# Reading a nanobody's interface with VapC

The nanobody covers a largely helical surface of VapC, a tRNA(fMet)-specific endonuclease from the Bacteroidota/Chlorobiota group. Phenylalanines and leucines lie here among charged and polar side chains.

Target sequence: MNRSLIDTDILSYFFKGIPSVGSGFQKYLKEYNQIEISIISVYEIRSGLFAKGALKQLAEFERFLLGCNVIPLSDQSVQISAEIYGKLKKEGQRLDDIDLLVAGIALENGFSLVTNNLKHFSRIPGLSVENWNS

Starting nanobody: DVQLVESGGGSVQAGGSLRLSCAASGRTESIFFMAWFRQAPGKEREFVVAIFLFSGGKSYADSVKGRFTISVDNAKDTVYLQMNSLKPEDTAVYYCAAMAVNVDRKRLYMYWGLGTQVTVSS

In silico complex, binder last:
């Protein structure tokens, strides 16, 4: 397995107990014993849990975060994301701003991206993508 | 560190029941997730069931839904697996696993028991 940034959907599937995702985390932790997630994914998970009023799930997520390396959005990540945006737009393609920012963080830090959204992220040059929900 | 000890394995006829236990010791307050995995001869280890200790969320593999039930004691350091309507294909070594947070090191660790054998004869 490659050193990876874990995307929001994979994190959500882990907390939902999706078996293939749980197995992916088990294998990854055996090799690296550290989880990298972006500040973007922290926002997406927190906002979703607040919207549902899921306070027990929120407390569980916050405890999980204490064991994670949370990667910030830097000027360099923003630069990379903006360059990808421009390239895709010239090719008549679109990718959500959130996905572009996550890709920029992964590329800046030399991480593969683990996501269930292979179709969207596979279009990004230089980004290795894996899916544990298979 | 966390230590996990499984018990309750054995032999049973198809249609029977067994109850597995997994007792955690050591830094048990750091555990947020406990699970059962199983490994049949010649196969890879596969997920069976999990419980998230703080939310109470439970997840079951499709092959065991409706037959297996996970529960945890009040102290949240022992999990149980009630296995009903057992089938020969449930024959495997069952492993308890726990995921724990080390706040000082900012790491997640996965701990494993040594496993307990379950044999279901037709």

Numbering runs sequentially along each chain, without an antibody scheme. All structures and binding effects here are computed, not measured. Each candidate makes replacements in the current lead, initially the starting nanobody, and is compared with it.

## V101→I

Q: Is V101→I expected to increase affinity for the target?

A: No; a decrease is expected. Either side chain at this CDR3 position rests against target R63 and L66, so the contacts do not explain the loss. Valine stays.

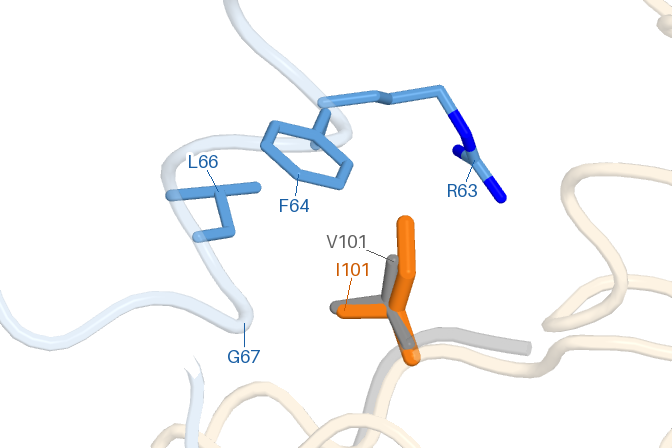
V101→I near target R63 and L66, with the old side chain gray, the new one orange and target residues blue. In every panel, a dashed line is a polar contact in that particular model; a bond that most other predictions lack is treated as absent in the text.

## M99→E

Q: Claim: the M99→E candidate is a better predicted binder than the current lead. Agree or disagree?

A: Disagree; it is predicted to bind far worse. In CDR3, M99 lies against target F14 and L29. With glutamate, no reliable binding pose emerges, probably because burying a charge beside these hydrophobic residues is costly. Methionine stays.

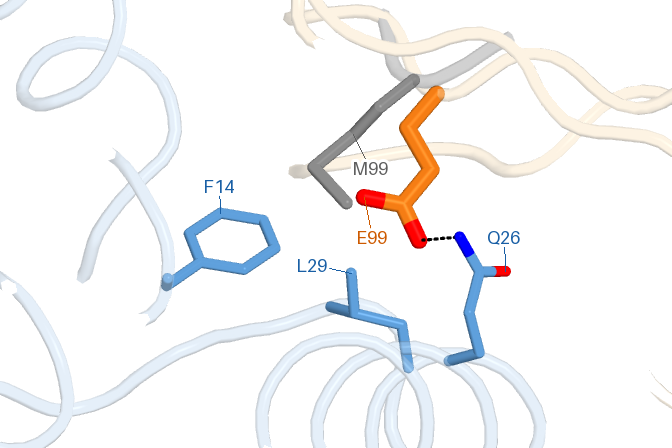
M99→E with target F14, Q26 and L29.

## F52→L and Y109→S

Q: Would the candidate with F52→L and Y109→S be predicted to bind less well than the current lead?

A: Yes, much less well. In CDR2, L52 keeps target F15 and E60 but loses F14. In CDR3, S109 gives up tyrosine's contact with target N33. Other contacts with target E60, R63 and Q34 also go. Both smaller side chains may contribute, and neither is kept.

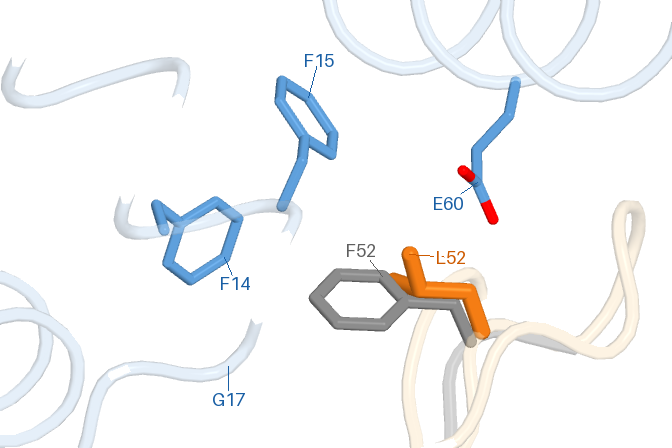
F52→L with target F14, F15 and E60.

## F54→H and M110→T

Q: Should the pairing of F54→H and M110→T be avoided?

A: Yes, predicted binding drops. In CDR2, H54 gains a hydrogen bond to target R63 but loses phenylalanine's contact with target E60. In CDR3, M110 lies against target Q26, whereas the shorter threonine only grazes Q26 and L29. Lost packing may outweigh the new bond. Both replacements are dropped.

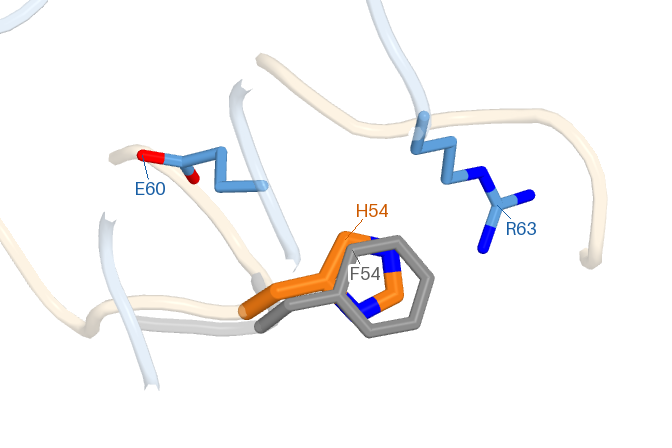
F54→H with target E60 and R63.

## F54→E

Q: Quick sanity check on F54→E: predicted gain, loss or wash?

A: A wash. Phenylalanine contacts target E60 and R63, while glutamate contacts A59 and E60. The ring seems dispensable at this polar spot, but the current lead is unchanged.

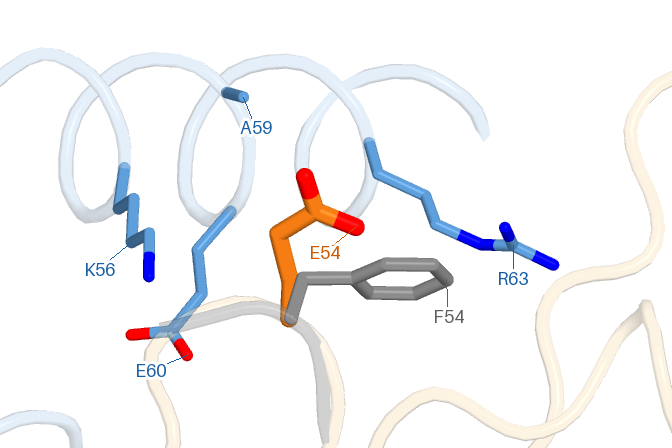
F54→E with target A59, E60 and R63.

## E29→D, F52→L and V101→I

Q: What's the verdict on E29→D, F52→L and V101→I together?

A: Unfavourable, with weaker predicted binding. In CDR1, D29 preserves the backbone hydrogen bond to target R63. L52 again loses target F14, and I101 keeps valine's partners. New contacts from binder I31 and F32 apparently do not compensate. V101→I is unfavourable alone and may contribute here. None of the three is kept.

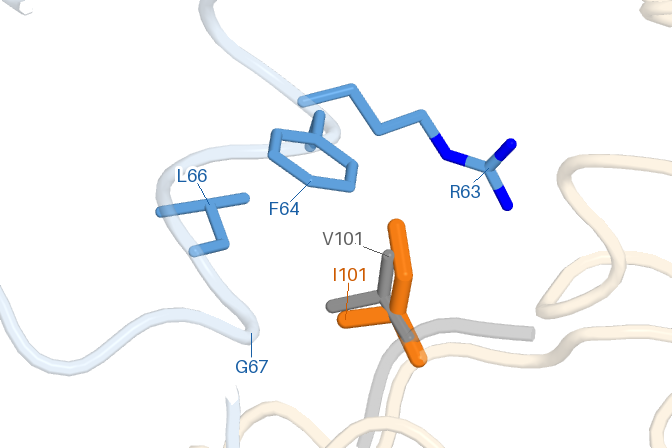
V101→I with target R63, F64 and L66.

## S55→T

Q: Is S55→T expected to raise affinity?

A: No; it is expected to lower it. In CDR2, S55 touches target K56 and Q57 and hydrogen-bonds to target E60 through both backbone and side chain. Threonine retains only the Q57 contact. Its extra methyl may upset the bonding geometry in this loop setting. Serine stays.

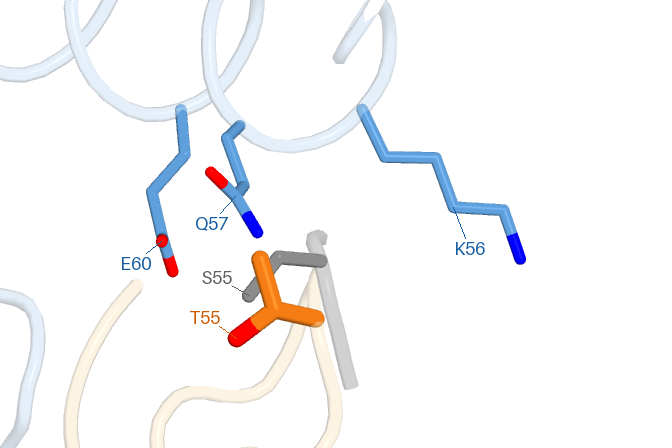
S55→T with target K56, Q57 and E60.

## S30→I, V101→I and L108→F

Q: Claim: the candidate with S30→I, V101→I and L108→F is a better predicted binder than the current lead. Agree or disagree?

A: Agree, it is modelled to bind better. In CDR3, F108 keeps leucine's contacts with target L29, I35, F64 and G67, reaches C68, and forms a backbone-to-backbone hydrogen bond with target N33. In CDR1, position 30 goes from grazing target R63 to grazing L66. I101 keeps target L66 but loses R63, while binder F32 gains target F15 and E60.

The larger ring plausibly fills its hydrophobic site better, though its effect is not isolated. All three replacements enter the current lead.

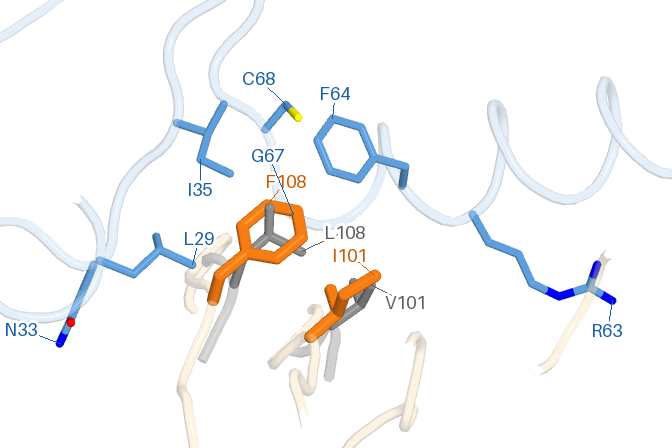
L108→F and V101→I with target L29, N33, I35, R63, F64 and C68.

## F33→W

Q: Would the F33→W candidate be predicted to bind less well than the current lead?

A: No, about as well. In the current lead, F33 of CDR1 has no stable target contact, whereas the larger tryptophan reaches target F14. Binder M99 gains contacts, binder F32 loses some, and binder I101 trades target L66 for F64. These shifts may cancel out. Phenylalanine stays.

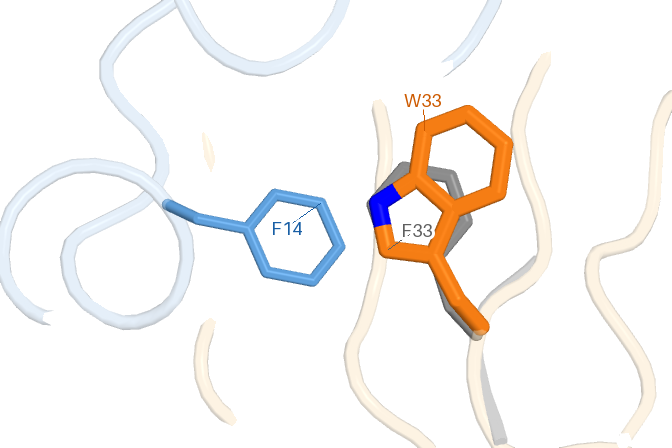
F33→W with target F14.

## K106→N and R107→D

Q: Should the pairing of K106→N and R107→D be avoided?

A: Yes, predicted binding falls sharply. Both CDR3 residues hydrogen-bond to target Q34, K106 through its backbone. N106 bonds to the backbone of target L66 instead, and D107 retains only a contact with target N33. Losing Q34 from both positions, or swapping two positive charges for one negative, could be responsible. Neither replacement is kept.

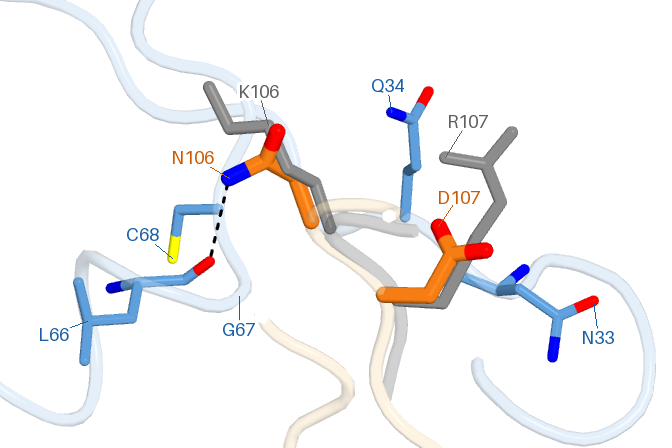
K106→N and R107→D with target N33, Q34 and L66.

## F52→L

Q: Quick check on F52→L alone: predicted gain, loss or wash?

A: A wash. Leucine keeps target F15 and E60 while losing F14 and G17, so a smaller hydrophobic side chain appears adequate here. This suggests the accompanying replacements matter in the earlier F52→L candidates, although those come from a different lead. Phenylalanine stays.

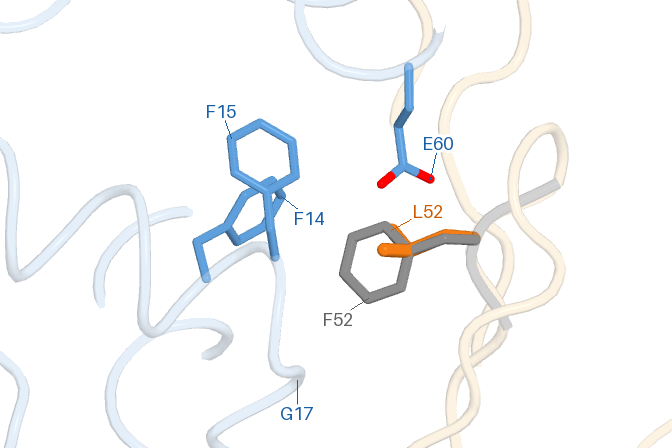
F52→L with target F14, F15, G17 and E60.

## F32→R and R105→Q

Q: What's the verdict on F32→R with R105→Q?

A: Unfavourable, with much weaker predicted binding. F32 of CDR1 nestles against target F14, F15, F64 and E60, whereas arginine only brushes E60 and R63. Position 105 in CDR3 grazes target Q34 either way. Binder S59 also loses its hydrogen bond to target G17. Exchanging a ring for a charge in an aromatic cluster is the likelier cause, though it is not tested alone. Both replacements are dropped.

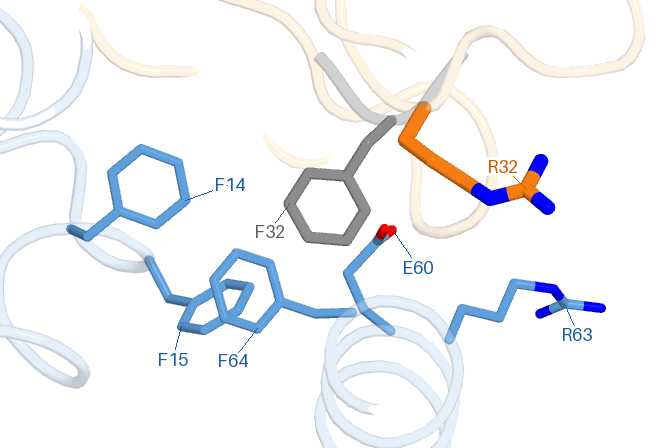
F32→R with target F14, F15, E60, R63 and F64.

## F54→E

Q: Is F54→E expected to increase the affinity of the lead that now carries I30, I101 and F108?

A: Yes, an increase is expected. Glutamate again contacts target A59 and E60, but now replaces phenylalanine's packing against target R63 with a salt bridge. Binder I30 also settles against that arginine. The bridge is absent from the earlier F54→E candidate, which may explain the different outcomes. E54 joins the current lead.

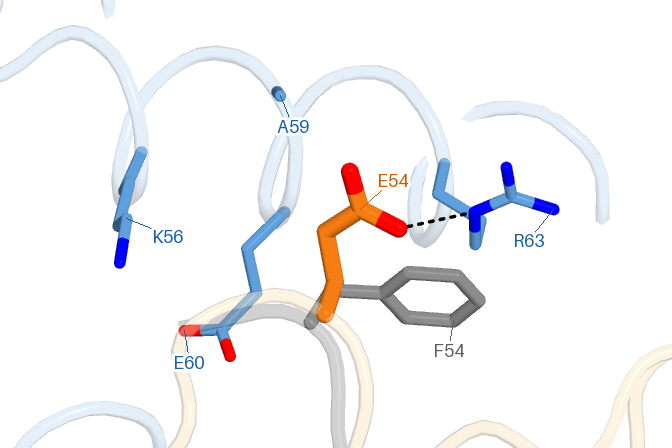
F54→E with target K56, A59, E60 and R63.

## R107→Q

Q: Claim: the R107→Q candidate is a better predicted binder than the current lead. Agree or disagree?

A: Disagree; the prediction is about equal. Glutamine keeps target N33 and loses Q34, while binder F108 gains a backbone hydrogen bond to N33. A positive charge at 107 therefore seems unnecessary in this lead. Arginine stays.

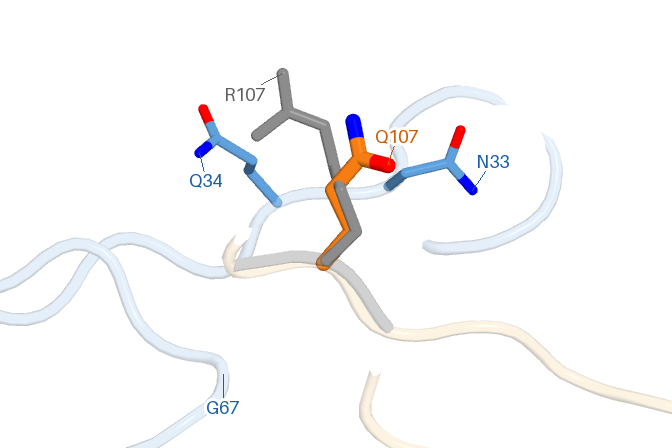
R107→Q with target N33 and Q34.

## M99→K

Q: Would the M99→K candidate be predicted to bind less well than the current lead?

A: Yes, far less well. Methionine's packing against target F14 and L29 gives way to a complex with no dependable pose. Lysine is similarly long and flexible, but charged. Together with M99→E, this suggests that the site tolerates neither sign of charge. Methionine stays.

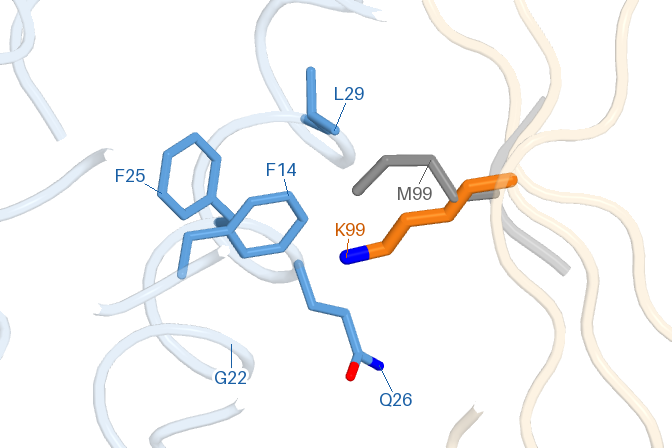
M99→K with target F14, F25 and L29.

## S55→T and G57→T

Q: Should the pairing of S55→T and G57→T be avoided?

A: No, it boosts predicted binding. T55 preserves serine's hydrogen bond and packing with target E60 and adds contacts with target K56 and Q57. Nearby in CDR2, G57 has no lasting contact, and T57 only skims target F15, K16 and G17. Binder F52 loses target E60.

Unlike in the earlier S55→T candidate, threonine holds on to E60. T57 or the intervening replacements may position the loop differently, so neither threonine earns the credit alone. Both are kept.

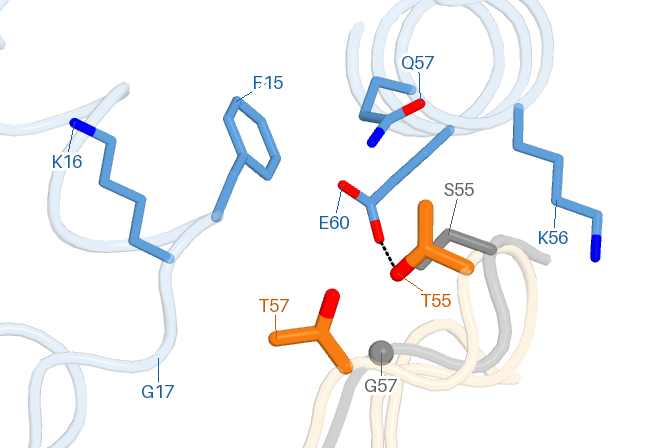
S55→T and G57→T with target F15, K16, G17, K56, Q57 and E60.

## The resulting design

The best design overall carries S30→I, F54→E, S55→T, G57→T, V101→I and L108→F. It is predicted to bind far better than the starting nanobody, with a confidently modelled interface.

Final sequence: DVQLVESGGGSVQAGGSLRLSCAASGRTEIIFFMAWFRQAPGKEREFVVAIFLETGTKSYADSVKGRFTISVDNAKDTVYLQMNSLKPEDTAVYYCAAMAINVDRKRFYMYWGLGTQVTVSS

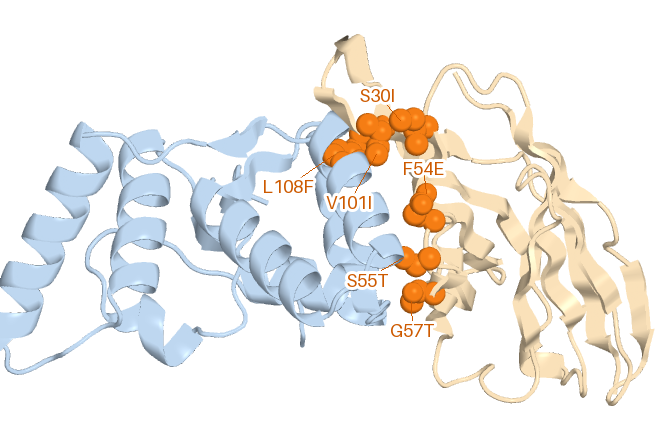
The final complex, with the target pale blue, the binder pale orange and side chains that differ from the start as orange spheres.

## What this target wants from a binder

The predictions favour a hydrophobic centre: an aromatic ring at binder position 32 against target F14, F15 and F64, methionine at 99 against target F14 and L29, and a bulky nonpolar residue at 108 reaching target L29, I35 and F64. Binder positions 33 and 52 allow some variation in hydrophobic size.

Around that centre, they favour well-placed polar groups: glutamate at binder 54 where it can pair with target R63, a hydroxyl at 55 that bonds to target E60, and binder S59 bonded to the backbone of target G17. Arginine or glutamine serves at binder 107, beside target N33.

They argue against either charge at binder 99 and against the combinations F32→R with R105→Q, K106→N with R107→D, F52→L with Y109→S, and F54→H with M110→T. V101→I and S55→T each weaken predicted binding when made alone in the starting nanobody, and are favoured only as parts of the combinations that carry them forward.